# Designing a minibinder against RutC

The target is the aminoacrylate peracid reductase RutC.

Target sequence: MTNSTQGQILHINPDGLPNNPAFTNVIVVTGQVKTIYIGGQDAVDASGNIVGKGDIRQQTEQVLTNLQTALQAGGAELEHIVKWNVYIVQGQTLQPGFEAFQQFWGRRPNPPAITAMFVSGLGNPDFLVEMDAIAVVPQ

Starting binder sequence: GVEIDLDNVTAEMLQEVIEVLSDIKEALLKIPDIDQDHIELIEQIIKLLKVYRDMSPEEIQQNIINILFNLIYAKQFIEEAEEIIEENN

The predicted pose of the binder on its target:
């Protein structure tokens, strides 16, 4: 059954914007979808304990695990993310966090729209990285 | 595989990654019936890395997050491409 209101997700990299294959410039969602809004995920375990103080690798691993837990609660997976925001406390050694990201994310044919930035601090001074996301599941 | 130091992004390091990708592209082109999507993608990655390489050190720092995402993507592509090349030897 093809429903004209069935959800569609279109990835667009228009000629007027730089084309970086690591992310998509524009994502258009139309029709019937489930939209999942994921709040800021921090380096905390389920009991609220901070994980990996001073360790951006360990914090990135925990944040990504929490993001996946949040996705699963919404009935979604990583490939359903259409918008992904990353906040990194300025002054960190970047290699360990990006290595953790690479192991977790992999390479995907339709990457999300990504905003990443350096910040002066997060909601707790021990947090080095935070992520939030929007996921979309057609139908 | 290529060693990419994400905490020391310089024009010289970017040039080294470009050279590795160029060698991989040449190897991929030797594979009969290679999926042209791989060639188009590697050309896109190389094109963007050249833009970053030609930036000043200050401009590189001002664009560092975008450069890092592109380098991670390039690293993953290199690993996958080396597997394809090895499987077709």
């Amino acid at each position: 059954m093809t429903n004209s209101t069935q959800g569609q997700i279109l990835h667009i990299n228009p000629d007027g914007l730089p084309n970086n294959p690591a992310f998509t410039n524009v994502i258009v969602v139309t029709g019937q979808v489930k939209t999942i809004y994921i709040g800021g995920q921090d380096a905390v375990d389920a009991s609220g304990n901070i994980v990996g103080k001073g360790d951006i690798r360990q914090q990135t691993e925990q944040v990504l695990t929490n993001l996946q837990t949040a996705l699963q609660a919404g009935g979604a997976e990583l490939e359903h993310i259409v918008k992904w925001n990353v906040y990194i406390v300025q002054g960190q050694t970047l290699q360990p966090g990006f290595e953790a990201f690479q192991q977790f994310w992999g390479r995907r044919p339709n990457p999300p729209a990504i905003t990443a930035m350096f910040v002066s601090g997060l909601g707790n001074p021990d947090f080095l990285v935070e992520m939030d996301a929007i996921a979309v599941v057609p139908q | 595989g290529v060693e990419i130091d994400l905490d020391n992004v310089t024009a010289e390091m970017l040039q080294e990654v470009i050279e590795v990708l160029s060698d991989i592209k040449e190897a991929l082109l030797k594979i009969p019936d290679i999926d042209q999507d791989h060639i188009e993608l590697i050309e896109q990655i190389i094109k963007l890395l050249k833009v970053y390489r030609d930036m000043s050190p200050e401009e590189i720092q001002q664009n560092i997050i975008n450069i890092l995402f592109n380098l991670i993507y390039a690293k993953q592509f290199i690993e996958e491409a080396e597997e394809i090349i090895e499987e077709n030897n």

Every structure and outcome here is a model's prediction, and none comes from a laboratory measurement.

## Variant 1: I45M

Ile45, on the binder's second helix, only grazes Pro21 in a loop of the target. The substitution replaces its branched side chain with a longer, more flexible methionine.

Computed binding holds level, and the starting design remains the incumbent, the best design so far. Met45 makes the same glancing contact with Pro21. The position probably lies too near the rim of the interface for this exchange of hydrophobic side chains to matter.

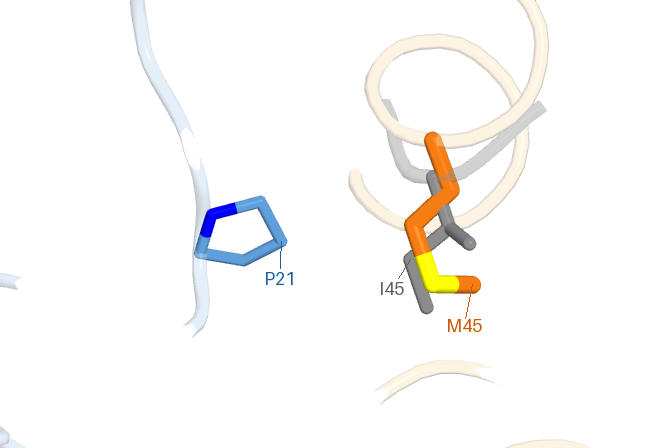
I45M beside target Pro21, with the old side chain in gray, the new one in orange and the target in blue. These views use one predicted model apiece and draw its polar contacts as dashes; a bond that most other predictions lack is treated as absent in the text.

## Variant 2: N70W

On the binder's third helix, Asn70 brushes the target loop at Asn20, Pro21 and Ala22. Here it becomes tryptophan, the largest amino acid.

By the model, this variant is less likely to bind, and it is set aside. No reliable bound arrangement emerges, so there are no new contacts to read. One possibility is that the indole ring cannot fit between the helix and the loop.

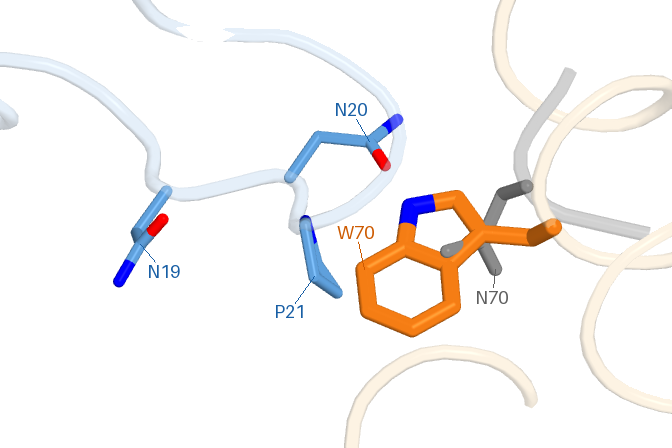
N70W with target Asn19, Asn20 and Pro21.

## Variant 3: I65Y

Binder Ile65, also on helix 3, rests against a target strand at Ala116, Met117 and Phe118. Tyrosine puts an aromatic ring with a hydroxyl tip in its place.

Computed binding goes down sharply, so the incumbent keeps Ile65. The model cannot place the variant on the target with any certainty. The likely trouble is shape: a long, rigid ring may hold the helix away from a strand that a compact aliphatic group approaches closely.

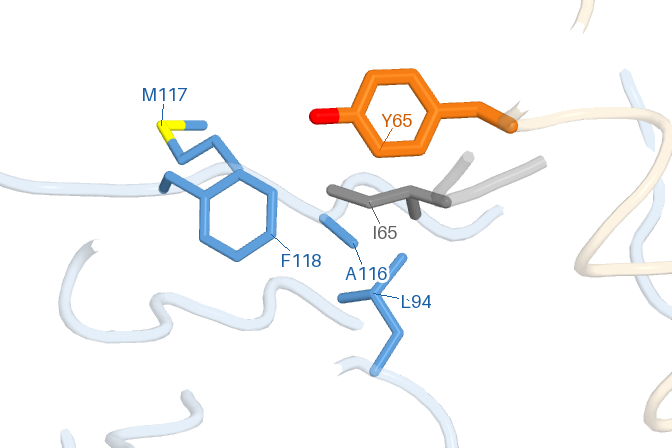
I65Y near target Leu94, Ala116, Met117 and Phe118.

## Variant 4: D7L

Asp7 lies in the binder's N-terminal loop. It contacts target Thr93, Leu94 and Gln95, and hydrogen-bonds to the backbone of Leu94 and Gln95 at the start of a helix. Leucine has a similar branching pattern but is nonpolar.

The variant is about as likely to bind as the incumbent, by the model, and Asp7 stays. Leu7 lies against target Gln95, Pro96 and Glu99, without the hydrogen bonds. Other contacts shift too: binder Leu6 leaves Gln95 and Leu41 leaves Pro21, while binder Ile45, Leu68 and Ile72 pick up target Pro21, Gln95 and Trp105, respectively. The new packing seems to offset what is lost.

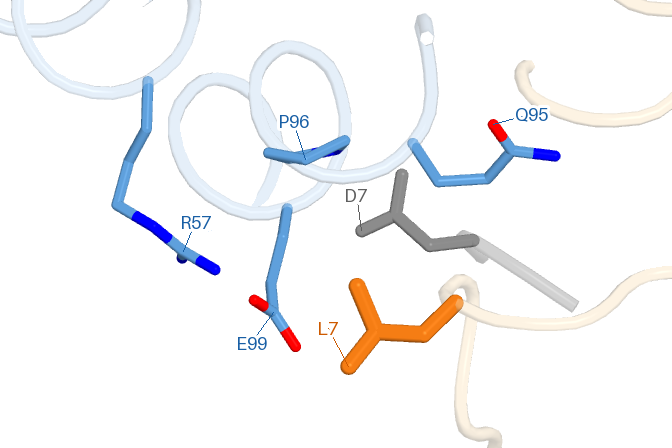
D7L with target Arg57, Gln95, Pro96 and Glu99, the old binder superimposed on the new pose.

## Variant 5: I64N

Ile64 on binder helix 3 sits against target Phe118. This substitution exchanges its hydrocarbon side chain for the polar amide of asparagine.

Computed binding falls, and the incumbent stands. The prediction gives no dependable pose for the variant. An amide is probably a poor partner for Phe118, since it would shed water without finding a good hydrogen-bonding partner on the ring.

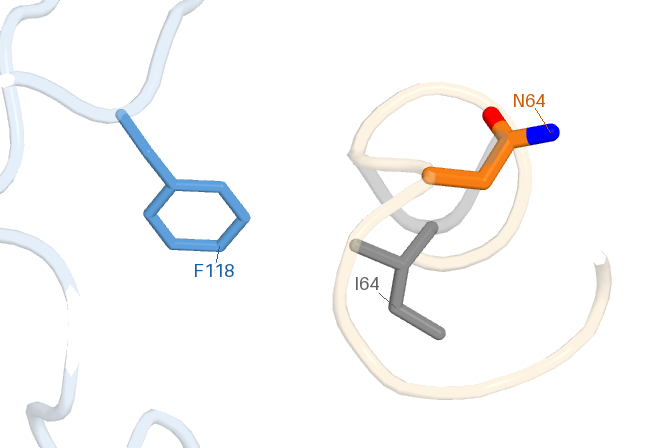
I64N next to target Phe118.

## Variant 6: L6Q

In the binder's N-terminal loop, Leu6 leans on target Gln95 and forms a backbone hydrogen bond with it. It is replaced by glutamine, which is polar and somewhat longer.

The model finds binding less likely, so Leu6 is retained. Where the variant would sit is unclear. Glutamine offers the same backbone groups as leucine, which suggests that the hydrophobic side chain matters, perhaps by seating the loop against the target.

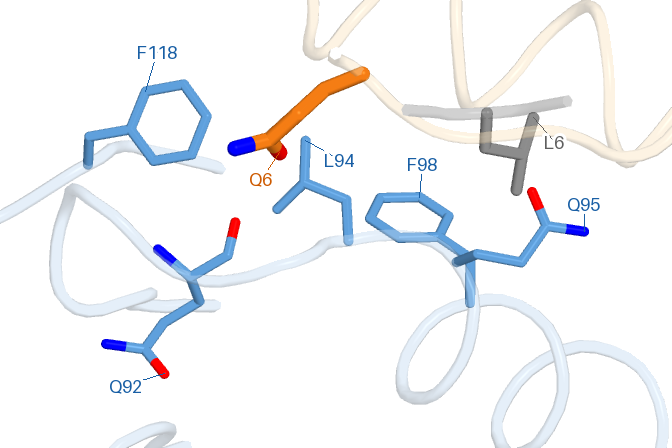
L6Q superimposed on the earlier design's pose, with target Gln92, Leu94, Gln95, Phe98 and Phe118.

## Variant 7: D5N

Asp5, in the same binder loop, makes only faint contact with target Gln95. Asparagine keeps its shape and removes its negative charge.

There is no appreciable change in computed binding, and the substitution is not adopted. Asn5 likewise just skims Gln95, so the charge here appears to contribute little.

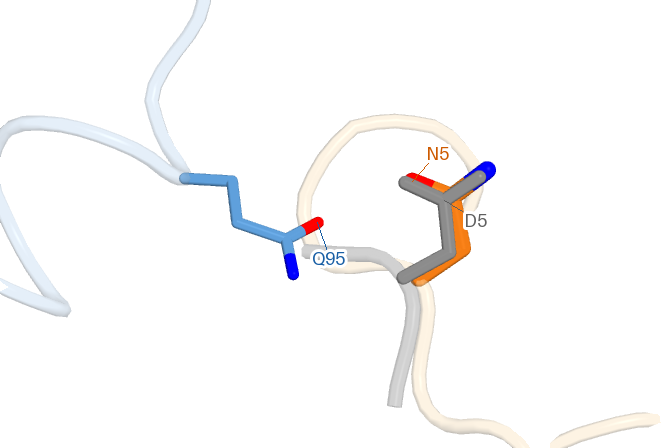
D5N alongside target Gln95.

## Variant 8: N70T

Binder Asn70, with its light contact to target Asn20, Pro21 and Ala22, now becomes threonine, a short, branched residue carrying a hydroxyl.

Computed binding goes up, and N70T becomes the incumbent. Thr70 forms a hydrogen bond to target Asn20, while farther along the helix binder Gln76 loses its contact with target Gly106. The new bond plausibly helps fasten helix 3 to the target loop. Taken with the tryptophan result, this suggests a confined site that rewards a small, well-placed polar group.

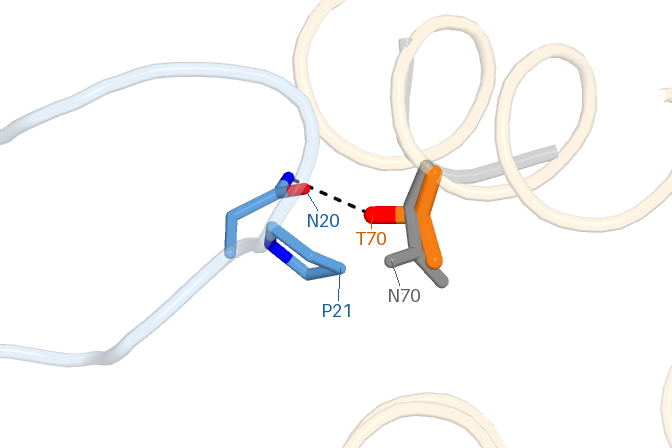
N70T with target Asn20 and Pro21.

## Variant 9: L68A

Leu68 on binder helix 3 touches Leu94 and Phe98 on the target helix. In the N70T background, alanine shortens this side chain to a methyl group.

By the model, the variant is more likely to bind, and N70T/L68A is carried forward as the incumbent. Ala68 still reaches Phe98, and binder Ile64 takes over the contact with Leu94. Leucine may have been crowding the interface, so that trimming it lets neighboring residues settle closer. A larger hydrophobic side chain does not always pack better.

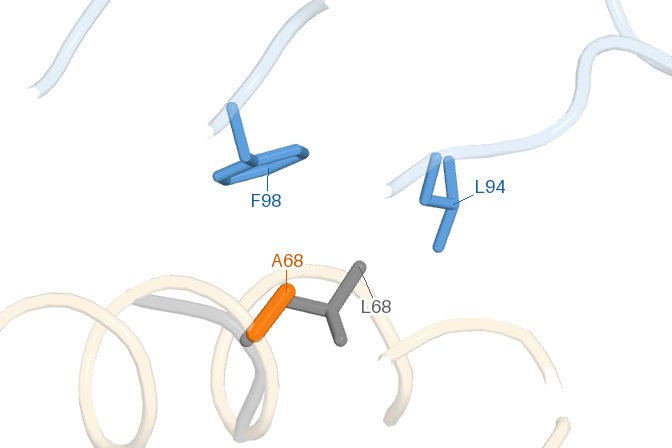
L68A facing target Leu94 and Phe98.

## Variant 10: Q44L

Gln44 on binder helix 2 hydrogen-bonds to the backbone and side chain of target Asn19 and lies against Pro21. The substitution makes it a leucine.

Computed binding is essentially unchanged, and the incumbent keeps Gln44. Leu44 gives up the hydrogen bonds but makes close contact with Asn19 and Pro21. Hydrogen bonds near an interface's edge compete with water, so their net value may be small enough for packing to replace.

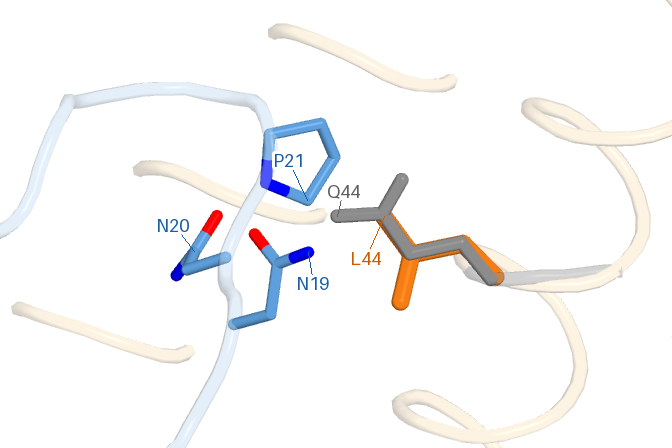
Q44L by target Asn19, Asn20 and Pro21.

## Variant 11: D7S

In the incumbent, binder Asp7 touches target Thr93 and Leu94 and hydrogen-bonds to the backbone of Leu94 and Gln95. Serine is also polar, but shorter and uncharged.

This substitution lowers computed binding and is dropped. Ser7 retains only a marginal contact with Gln95. Aspartate suits the start of a helix, where backbone NH groups lack partners. Leucine apparently made up for losing that interaction through new packing, whereas serine seems too small to provide either.

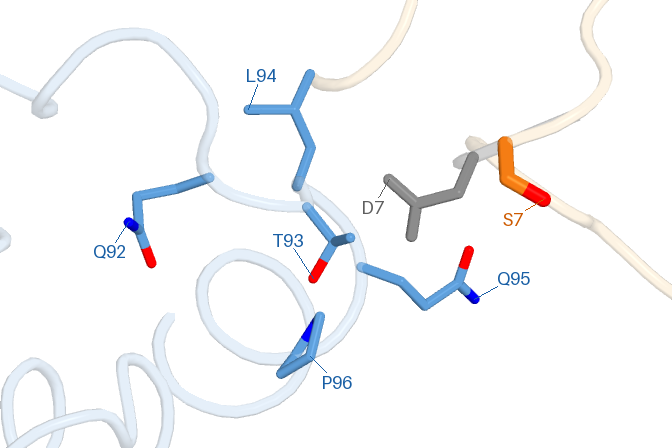
D7S with the target segment from Gln92 to Pro96.

## Variant 12: D37E

Asp37 on binder helix 2 has no consistent contact with the target. Glutamate extends the same negative charge by a methylene group.

The model rates binding about equally likely, leaving the incumbent in place. Glu37 finds no lasting partner either, presumably because it is still too far from RutC.

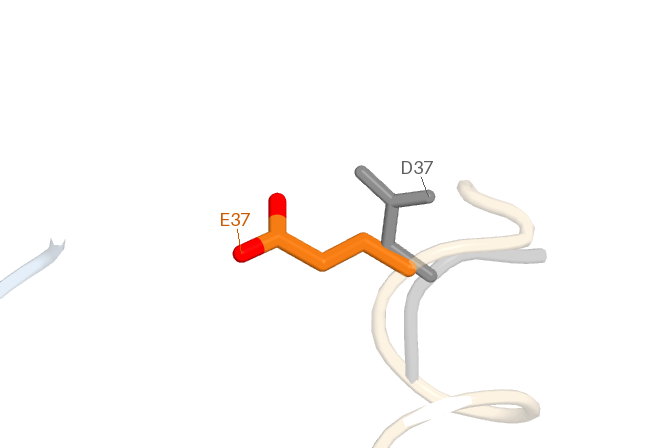
D37E on the binder, with no target residue close enough to show.

## Variant 13: I65L

Binder Ile65, lying on target Ala116, Met117 and Phe118, is exchanged for its isomer leucine. The branch point moves farther from the backbone.

Computed binding stays about where it was, and Ile65 remains. Leu65 preserves the strand contacts and also reaches target Phe98, while binder Phe69 loses touch with target Ala22. Compared with the tyrosine result, this suggests that the site accepts a medium-sized aliphatic residue with either branching pattern.

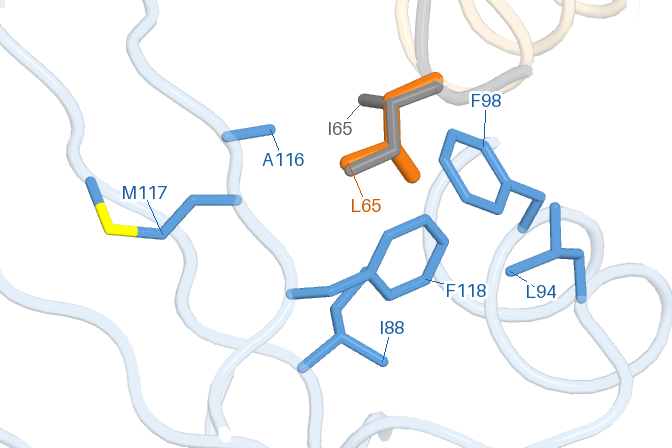
I65L among target Ile88, Leu94, Phe98, Ala116, Met117 and Phe118.

## Variant 14: H38D

His38 on binder helix 2 does not engage the target in any sustained way. Aspartate replaces its imidazole ring with a negative charge.

The computed likelihood of binding hardly moves, and the incumbent is unchanged. Asp38 also stays free of regular target contacts, consistent with a position outside the binding face.

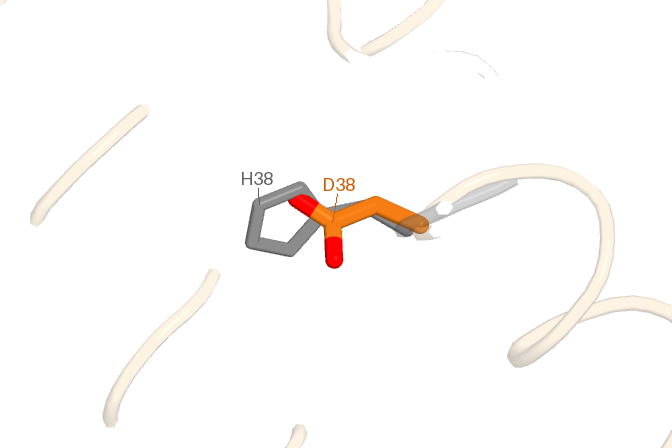
H38D on the binder, where no target residue is near enough to appear.

## Variant 15: F69I

Phe69 projects from binder helix 3 into a hydrophobic patch. In the incumbent it contacts Ala22 and Phe23 of the target loop, Phe98 and Phe101 of the target helix, and Ile114 and Ala116 of the target strand. Isoleucine is also hydrophobic, but smaller and aliphatic.

Binding becomes less likely in the model, so Phe69 is kept. Ile69 holds on to Phe98 alone, and binder Asn66 loses its backbone hydrogen bond to target Asn20. The ring's length and breadth are probably what let it span these separate parts of the target.

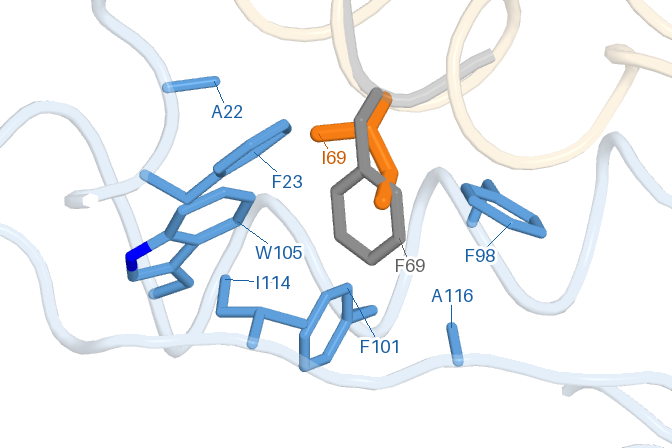
F69I amid target Ala22, Phe23, Phe98, Phe101, Trp105, Ile114 and Ala116.

## Variant 16: L6P

Binder Leu6 now rests on target Leu94, Gln95 and Phe98 and still has its backbone hydrogen bond to Gln95. Proline is a nonpolar replacement whose side chain closes onto the backbone nitrogen.

Computed binding goes down, and the variant is discarded. Pro6 contacts Leu94 and Gln95 but loses Phe98 and the hydrogen bond. Binder Ile4 also loses its backbone hydrogen bond to Gln95, although binder Asp5 gains contact with that residue. Proline has no backbone NH and restricts the chain's conformation, so it may distort the loop. Together with L6Q, this points to a need for both hydrophobic reach and an ordinary backbone.

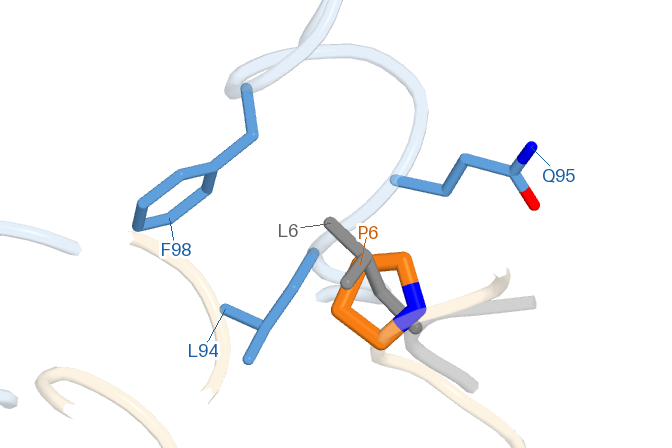
L6P against target Leu94, Gln95 and Phe98.

## Variant 17: Q76A

Gln76, farther along binder helix 3, lies against target Gln102 and Arg107. Alanine cuts it back to a methyl group.

By the model, binding is about as likely as before, and the incumbent retains Gln76. Ala76 scarcely reaches either target residue. Those contacts may be worth little, or alanine's strong helix preference may compensate; the contacts alone cannot tell us which.

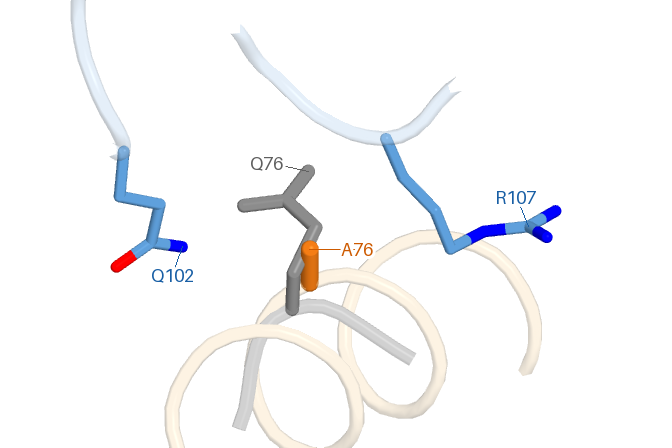
Q76A near target Gln102 and Arg107.

## Variant 18: Y73A

Tyr73 on binder helix 3 contacts target Pro21, Ala22 and Arg107, and hydrogen-bonds to Arg107. It too is shortened to alanine.

The result is a drop in computed binding, and Tyr73 stays. Ala73 touches only Ala22. Elsewhere, binder Gln44 loses its contact with target Pro21 and its hydrogen bond to the Asn19 backbone, and binder Asp7 no longer lies against target Leu94. Binder Ile45 gains contact with Pro21 and binder Gln76 bonds to the backbone of target Gly106, but these gains apparently fall short. Tyrosine probably steadies the interface by bridging separate target loops, though this variant does not separate the roles of ring and hydroxyl.

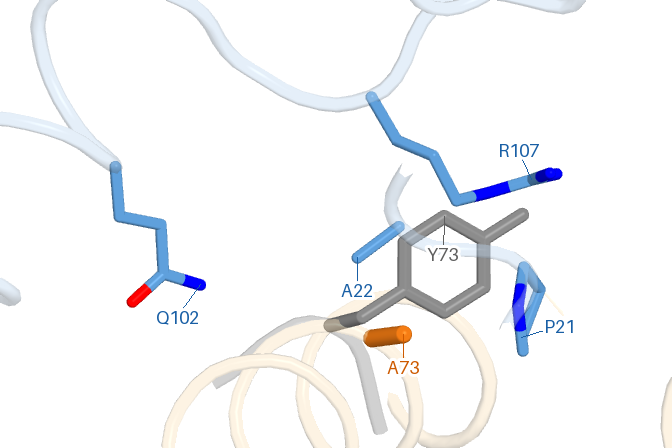
Y73A with target Pro21, Ala22, Gln102 and Arg107.

## The resulting design

The best design overall is N70T/L68A. Its computed binding is far above that of the starting design, and the model is confident of its interface.

Final binder sequence: GVEIDLDNVTAEMLQEVIEVLSDIKEALLKIPDIDQDHIELIEQIIKLLKVYRDMSPEEIQQNIINIAFTLIYAKQFIEEAEEIIEENN

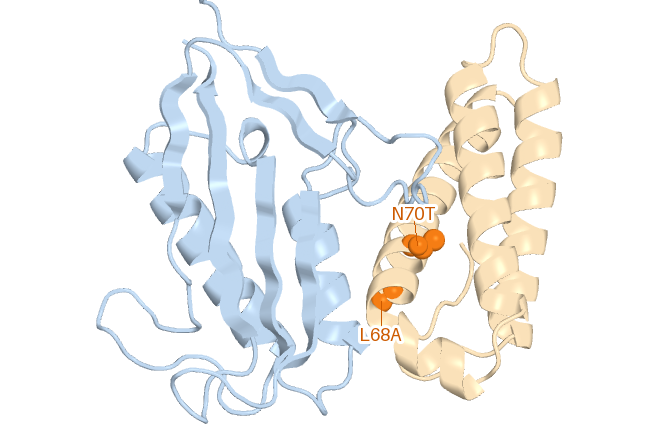
The whole complex, with RutC in pale blue, the binder in pale orange and the substituted side chains Ala68 and Thr70 as orange spheres.

## What RutC wants from a binder

The predictions favor a helix that lays a well-fitted hydrophobic face across target Leu94, Phe98, Phe101 and the strand from Ile114 to Phe118. On the binder, that means a hydrophobic residue at 64, isoleucine or leucine at 65, a small alanine at 68 and a phenylalanine ring at 69. Beside this core, the model prefers threonine at 70, bonding to target Asn20, and tyrosine at 73, reaching from target Pro21 to Arg107.

The binder's N-terminal loop supplies another predicted anchor at target Leu94 and Gln95. Leucine is favored at 6, while position 7 accepts either aspartate's hydrogen bonds or leucine's packing. Binder Lys75 and Glu80 form modelled salt bridges with target Glu99 and Arg107, respectively, but no variant tests their value. Binder positions 5, 37, 38, 44, 45 and 76 each tolerate the one substitution tried.

The predictions argue against bulky aromatics at binder positions 65 and 70, polar amides at 6 and 64, proline at 6, serine at 7 and removal of the rings at 69 and 73. They favor matching size to each site: along the same helix, a smaller side chain helps at 68 and hurts next door at 69.